# Recognition of ribosomal protein bL21 by a nanobody

The target was bL21, a protein of the large subunit of the bacterial ribosome. The binder was a 121-residue nanobody (VHH).

Target sequence: MFAIVKTGGKQYRVEPGLKLRVEKLAAEPGSQVELPVLLLGGEGTRVGTPFVEGAKVVAEVLAHGRGKKITISKFKAKVQYRRKKGHRQPYTEILIKEIQG

Starting nanobody: QVQLVESGGGLVQAGGSLRLSCAASGYIDSIWAMGWFRQAPGKEREGVAAMKMSTGYTLYADSVKGRFTISRDKGKNTVYLQMDSLKPEDTATYYCAAFVDQPGYELDTQWGQGTQVTVSS

Computed backbone of the complex, before any changes:
Amino acid sequence: MFAIVKTGGKQYRVEPGLKLRVEKLAAEPGSQVELPVLLLGGEGTRVGTPFVEGAKVVAEVLAHGRGKKITISKFKAKVQYRRKKGHRQPYTEILIKEIQG
Amino acid sequence: QVQLVESGGGLVQAGGSLRLSCAASGYIDSIWAMGWFRQAPGKEREGVAAMKMSTGYTLYADSVKGRFTISRDKGKNTVYLQMDSLKPEDTATYYCAAFVDQPGYELDTQWGQGTQVTVSS
Repeated sequence: MFAIVKTGGKQYRVEPGLKLRVEKLAAEPGSQVELPVLLLGGEGTRVGTPFVEGAKVVAEVLAHGRGKKITISKFKAKVQYRRKKGHRQPYTEILIKEIQG
Repeated sequence: QVQLVESGGGLVQAGGSLRLSCAASGYIDSIWAMGWFRQAPGKEREGVAAMKMSTGYTLYADSVKGRFTISRDKGKNTVYLQMDSLKPEDTATYYCAAFVDQPGYELDTQWGQGTQVTVSS
């Protein structure tokens, strides 16, 4: 069984047991969150909009963090660039516990 | 980047049939799934049918099972929606979508421009 979920303005393909990084969530580590399902595949396949009614993905929040520093100038060249550096995208690591459909 | 072009919409009598096409171009090898969504006036966009491209596994909304069939050509770059036994409630703008794999299990959703299907009573 798999699902496409939406969180933080992005979509992810998920299945039970998957660990992944998503846009930062407000929930504390150790808590559970429910993610809306755009598409549910496998036995009893359903497609929904905006979400599959009655379906949800239960995930455990494992940790919060920030992404690695983005380096922009590596490609270039000898031209001097004046760019913002040090941006690190906040994220939440989650563990997919269950797909309820 | 993936580009999608829908075609095949039109006006049809209830009980009739239409076949929609969605041609994909660009980086089509990265498409994880393709599907059809629809939006009627005053309603949210809803899923109609989808196909997982690696396996050909098909998905249908309950409201269209037995009437609509999603399929693809051998090249896997065009998907079709055969719509039979059309009802006035099937009237909507139909959109092709591609769910394109990105790092981190993320999907980038690309949408076509939409094609109008109107089913007269």

The site lay mostly on target strands, taking in F2, I4, K10 to R13, L18 to L20, L39 to G41 and R46 to G48, with nearby loop residues such as G42 and T45. Numbering is sequential along each chain and follows no antibody scheme. All structures and outcomes were computed, by comparing predicted interfaces, and none was measured. Each design was made from the best one so far, called the baseline.

## 1. L107N

L107N, in CDR3, was a large predicted loss for binding. The leucine had rested against target I4, Q11 and R13, with a backbone-to-backbone hydrogen bond to Q11. With asparagine, the nanobody could not be placed reliably. The two side chains are similar in size, which suggested that the nonpolar character of leucine mattered beside target I4.

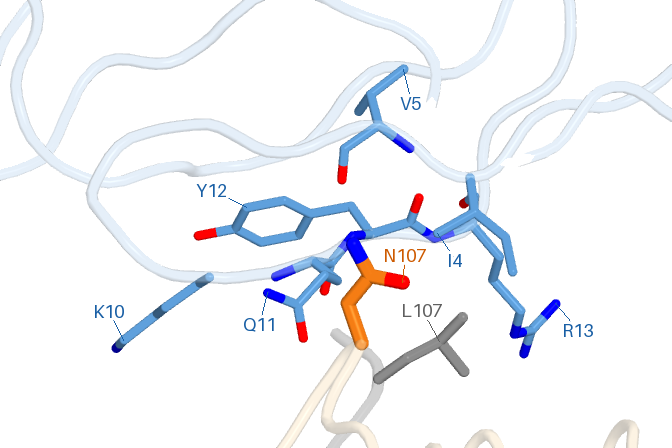
L107N laid onto the earlier pose, with the old side chain gray, the new one orange, and target residues including I4, Q11 and R13 blue. Throughout, dashed lines are the polar contacts of just the one model drawn; the text counts only contacts that most of the models share.

## 2. Y105I

Built from the baseline, the Y105I variant was predicted to be much the weaker binder. This CDR3 tyrosine had lain against target R13, L18 and L20, its backbone hydrogen-bonded to that of R13. No dependable binding geometry emerged for isoleucine, whose short, β-branched side chain may have been a poor substitute for a flat ring.

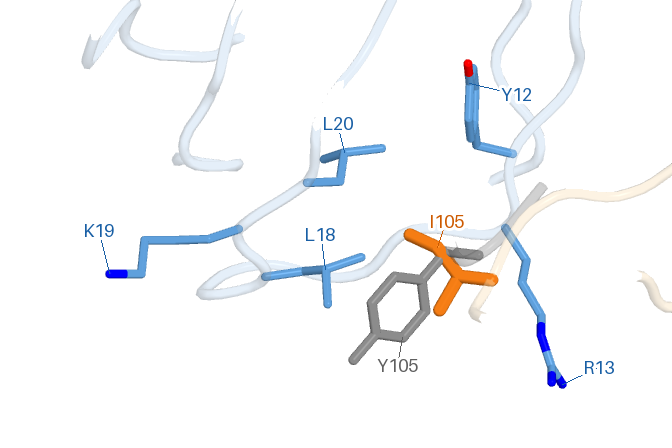
Y105I beside target Y12, R13, L18 and L20.

## 3. Y105L

Carrying Y105L, the binder formed a modelled interaction weaker than the baseline's. Leucine kept the backbone hydrogen bond and the contact with target R13 but no longer reached L18 or L20. Binder E106 also lost its salt bridge to target K10. Hydrophobicity alone seemed insufficient without the reach of the ring.

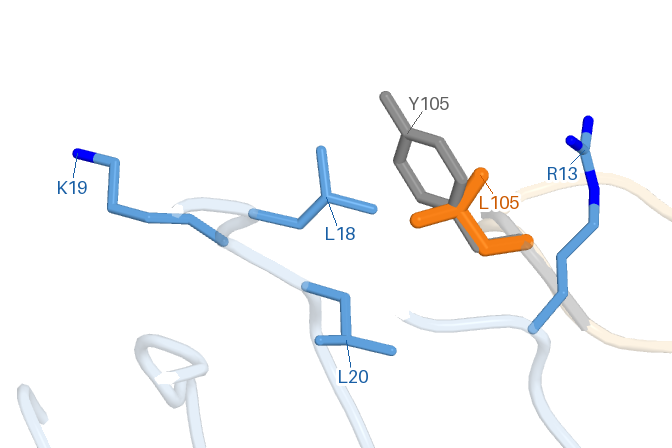
Y105L beside target R13, L18, K19 and L20.

## 4. Y57D

The Y57D variant was expected to bind about as well as the baseline, and was not kept. The CDR2 tyrosine had touched target G42 and T45, hydrogen-bonding to T45 and to the G42 backbone. Aspartate made no persistent contact, so those interactions apparently added little net benefit.

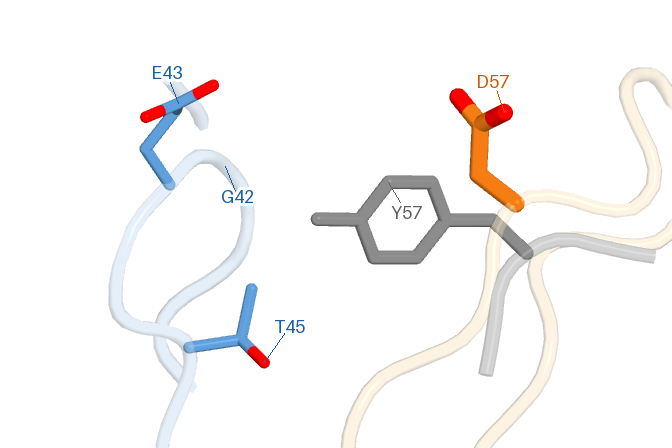
Y57D near target G42, E43 and T45.

## 5. T58E

T58E was a predicted gain for binding and became the baseline. Threonine and glutamate alike only grazed target T45 from CDR2, although the neighbouring binder residue Y57 gained contact with target F2. A small adjustment of the loop may have helped, but the contacts of position 58 itself did not explain the gain.

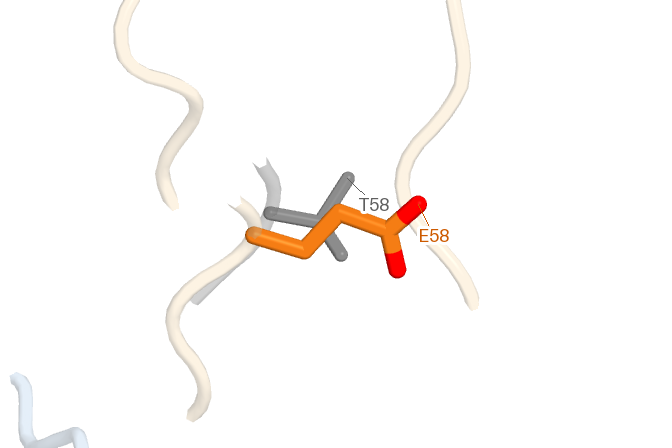
T58E, with no target residue close enough to be drawn.

## 6. L107W

The L107W variant, built from the new baseline, was by far the weaker binder in the prediction. Leucine had fitted against target I4, Q11 and R13, whereas tryptophan left the arrangement of the complex uncertain. Together with the asparagine result, this suggested a position sensitive to size as well as polarity.

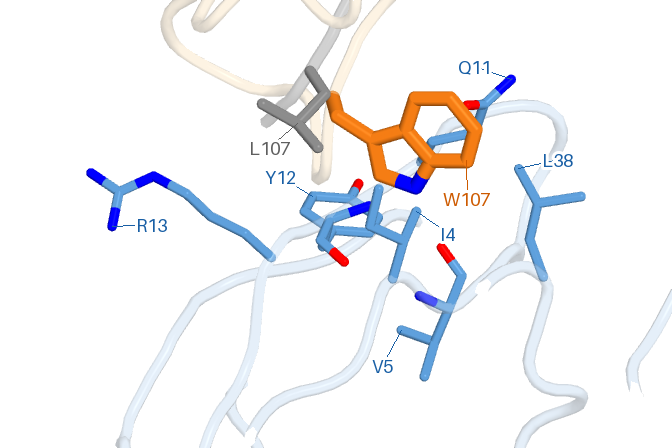
L107W laid onto the earlier pose, among target I4, Q11, R13 and L38.

## 7. Y105I

With Y105I added to T58E, the computed interaction was far weaker than the baseline's. Once again no credible complex formed without the ring that had spanned target R13, L18 and L20. The improvement in CDR2 evidently could not offset this change in CDR3.

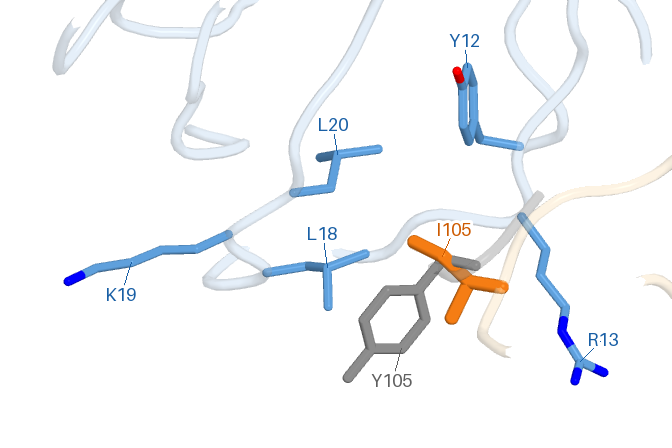
Y105I with target Y12, R13 and L18 to L20.

## 8. E58H+Y105F

The E58H+Y105F variant was predicted to bind worse. Histidine lacked even the glancing contact of glutamate with target T45, while phenylalanine preserved the tyrosine's contacts with target R13, L18 and L20. Elsewhere, binder L107 gained target Y12, and binder K52 lost target F2. This design alone could not apportion the loss between the mutations.

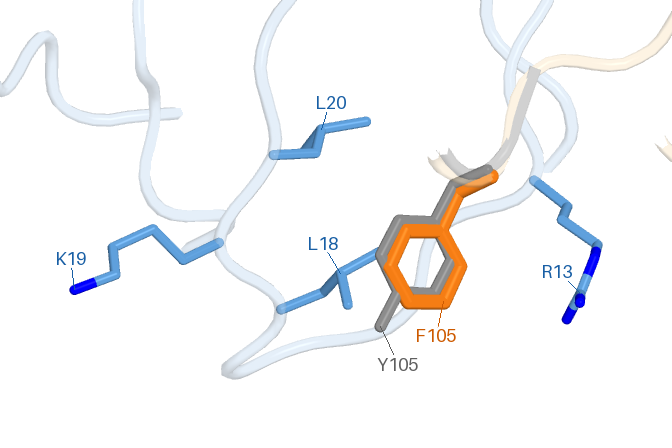
Y105F beside target R13, L18, K19 and L20.

## 9. E106Y

E106Y, in CDR3, was a computed loss for binding. Both side chains lay against target K10 and Y12, and binder L107 gained contact with that Y12, so the contacts offered no clear cause. A negative charge near target K10 may have been useful, even though the starting design's salt bridge was not evident in this baseline.

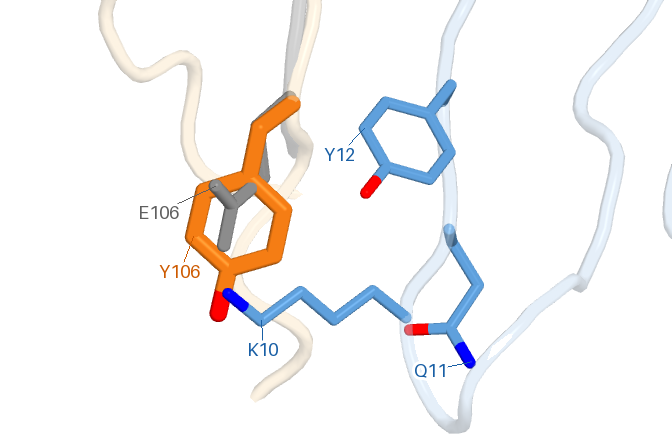
E106Y beside target K10, Q11 and Y12.

## 10. Y57L

Made from the baseline, the Y57L variant was predicted to be neither stronger nor weaker, and was not adopted. Leucine retained contact with target F2 but gave up G41, G42 and T45, along with the hydrogen bond to the G42 backbone. As with aspartate, the tyrosine's hold on this target loop appeared dispensable.

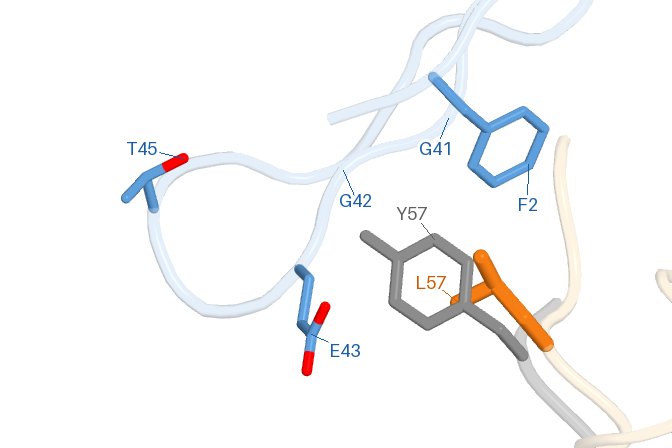
Y57L near target F2, G41, G42 and T45.

## 11. Y105D

Carrying Y105D, the binder had a far weaker predicted interaction than the baseline. The tyrosine had covered target R13, L18 and L20, and its replacement left no trustworthy placement. Aspartate can pair with arginine, but a short, charged side chain was probably ill suited to the target's leucine patch.

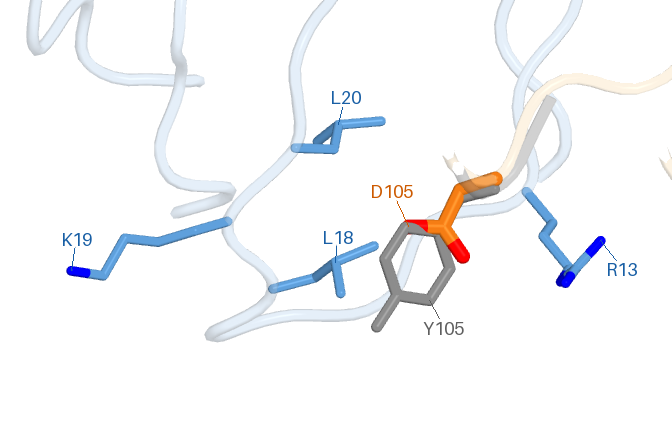
Y105D beside target R13, L18, K19 and L20.

## 12. D101Y+T109I

The D101Y+T109I variant was expected to bind much worse. In CDR3, D101 had formed a salt bridge with target R13, and T109 a hydrogen bond with target Q11. The replacements touched the same partners without those polar bonds, and binder K52 lost target F2. Simple contact seemed a poor exchange for polar pairing, though neither mutation was tested alone.

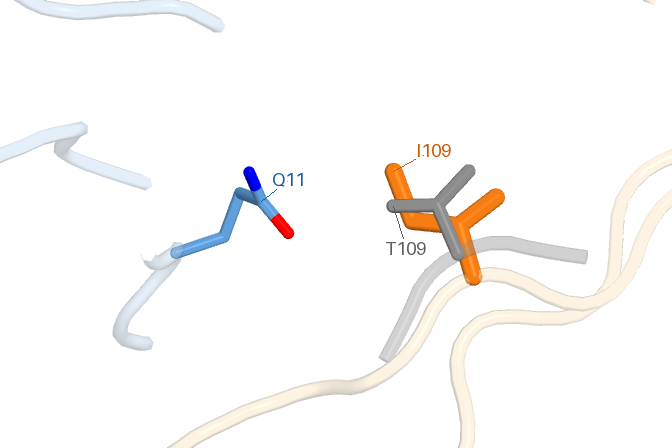
T109I beside target Q11.

## 13. Y57E+D101W

Y57E+D101W was a large loss for modelled binding. The mutations removed the tyrosine lying against target F2, G41, G42 and T45 and the aspartate paired with target R13, and the nanobody's position became uncertain. Because position 57 had tolerated aspartate and leucine, D101W was the likelier cause, but it was not isolated.

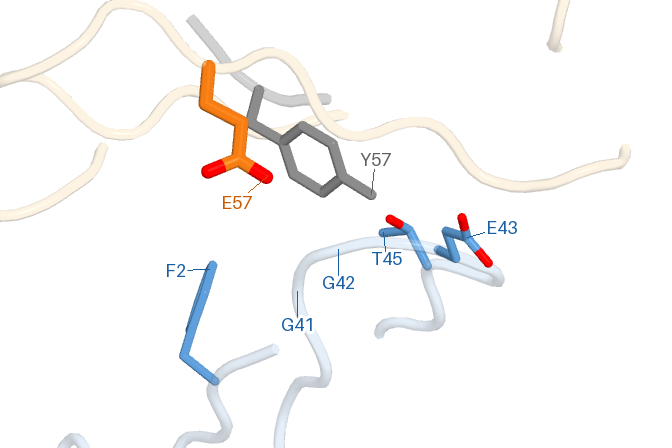
Y57E near target F2, G41, G42, E43 and T45.

## 14. Y57L+F99W

The Y57L+F99W variant was predicted to be a stronger binder than the baseline, and both mutations were carried forward with T58E. Leucine again kept only the contact with target F2. In CDR3, phenylalanine had touched target I4; tryptophan also reached target L39 and hydrogen-bonded to Q11.

Since Y57L alone had been neutral on the same baseline, the gain most likely came from F99W. An indole offers a broader nonpolar face and an NH donor, a plausible match for aliphatic residues lying beside a glutamine.

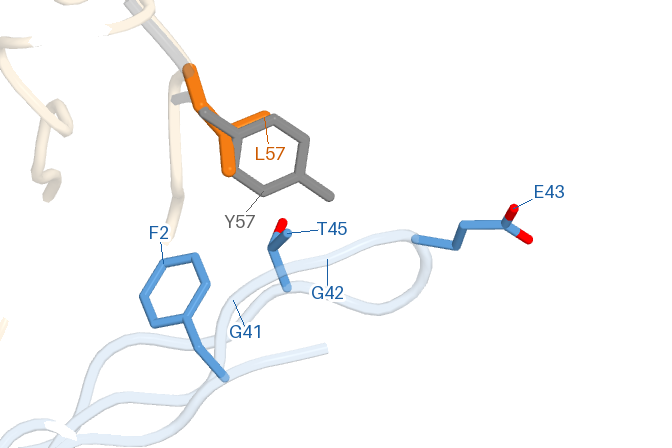
Y57L with target F2, G41 to E43 and T45.

## 15. W99T+D101Q

With W99T+D101Q, the modelled interaction fell far below that of the new baseline. The tryptophan had engaged target I4, L39 and Q11, and the aspartate had paired with target R13. The variant yielded no reliable complex. Lost bulk, lost charge or both could have been responsible.

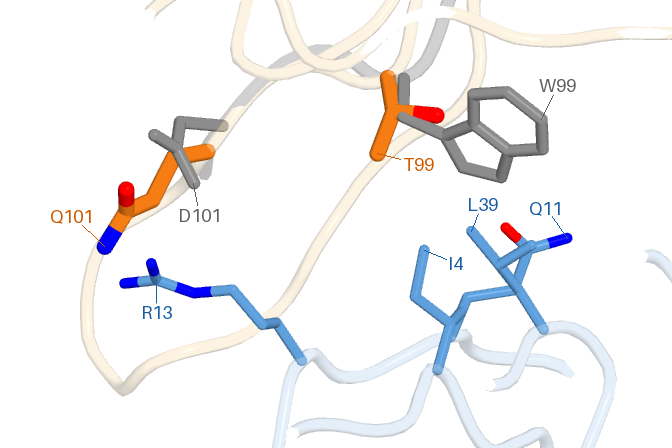
W99T+D101Q among target I4, Q11, R13 and L39.

## 16. Y105F

The Y105F variant was computed to bind about the same, and the baseline kept tyrosine. Phenylalanine preserved the contacts with target R13, L18 and L20 and the backbone hydrogen bond to R13. The ring therefore seemed to matter more than its hydroxyl. This also pointed to E58H as the liability in design 8, although the baselines differed.

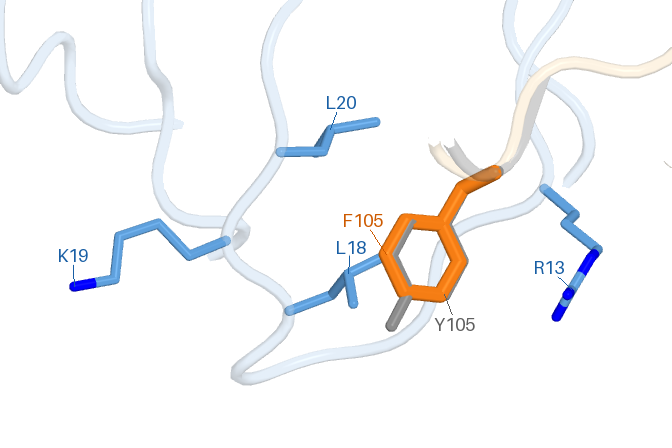
Y105F with target R13 and L18 to L20.

## 17. T109V

T109V was binding-neutral in the prediction and was not retained. Valine, which resembles threonine in shape but lacks the hydroxyl, lost the hydrogen bond to target Q11 and merely brushed that residue. Binder L59 gained contact with target R46. The bond appeared dispensable here, casting more suspicion on D101Y in design 12 without clearing T109I.

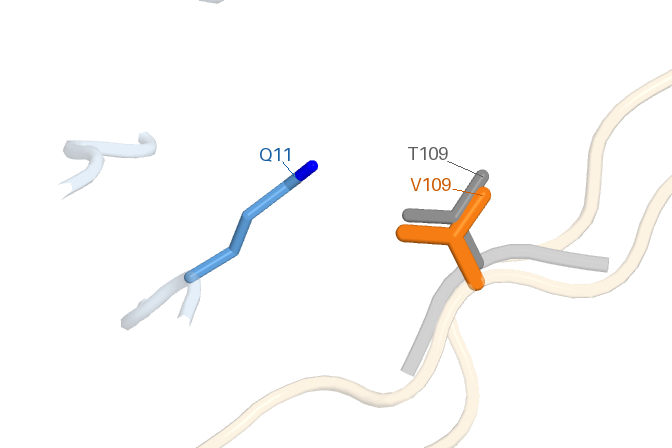
T109V beside target Q11.

## 18. L59Y+G104D

Built from the baseline, L59Y+G104D was predicted to be a much weaker binder. In CDR2, leucine had met target L39 and T45; tyrosine met F2, G41 and T45, while binder K52 and L57 both lost target F2. In CDR3, glycine had skimmed target Y12 and L20, and aspartate skimmed only Y12. The tyrosine may have displaced its neighbours, or the loop may have needed glycine's flexibility; the effects were not separated.

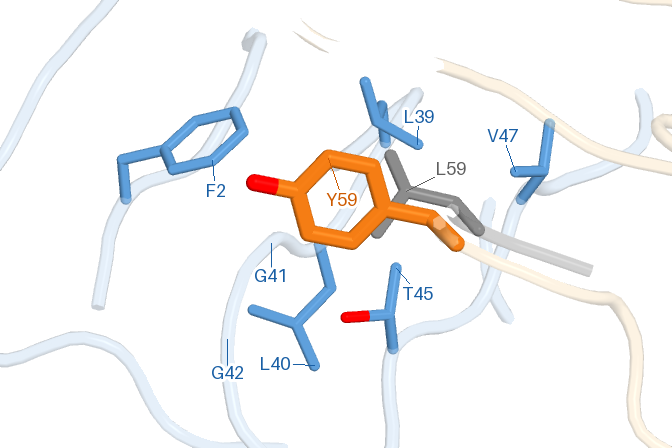
L59Y among target F2, L39, G41 and T45.

## 19. L59I

Carrying L59I, the binder formed a predicted interaction that roughly matched the baseline's, so leucine stayed. Isoleucine kept target L39 and T45 and added R46 and V47, while binder L57 gained target G41. Either aliphatic side chain seemed to suit this surface, and the wider contact brought no clear advantage.

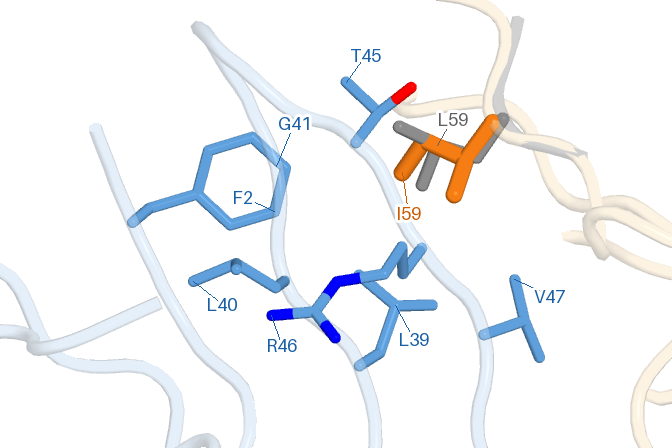
L59I among target L39, T45, R46 and V47.

## The final design

The best design overall was design 14, which carried Y57L+T58E+F99W. Its predicted binding was far better than that of the starting nanobody, and its interface was modelled with moderate confidence.

Final nanobody: QVQLVESGGGLVQAGGSLRLSCAASGYIDSIWAMGWFRQAPGKEREGVAAMKMSTGLELYADSVKGRFTISRDKGKNTVYLQMDSLKPEDTATYYCAAWVDQPGYELDTQWGQGTQVTVSS

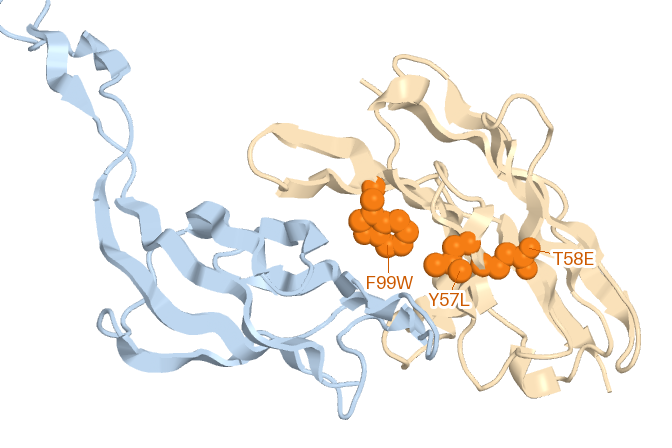
The whole final complex, with the target pale blue, the binder pale orange and the side chains of Y57L+T58E+F99W as orange spheres.

## What bL21 asked of a binder

The predictions favored an interface carried mainly by CDR3, whose backbone at positions 105 and 107 bonded to the target strand at R13 and Q11. They favored tyrosine or phenylalanine at binder position 105 over target L18 and L20, leucine at 107 against target I4, and tryptophan at 99 to reach target I4, L39 and Q11. Acidic residues appeared to suit the target's basic ones: glutamate at 106 near target K10 and, on evidence from paired mutations only, aspartate at 101 opposite target R13.

In CDR2, the predictions favored glutamate at 58 and accepted leucine or isoleucine at 59, against target L39 and T45. Binder position 57 was permissive, and 109 in CDR3 accepted valine. Binder W32 in CDR1 contacted target F2, I4 and R13, and binder K52 contacted target F2, but neither was varied.

The changes to avoid, as predicted, were aliphatic or acidic replacement of the ring at 105, a polar or much larger residue at 107, and tyrosine at 106. Removing the charge at 101 and introducing L59Y+G104D also accompanied large predicted losses.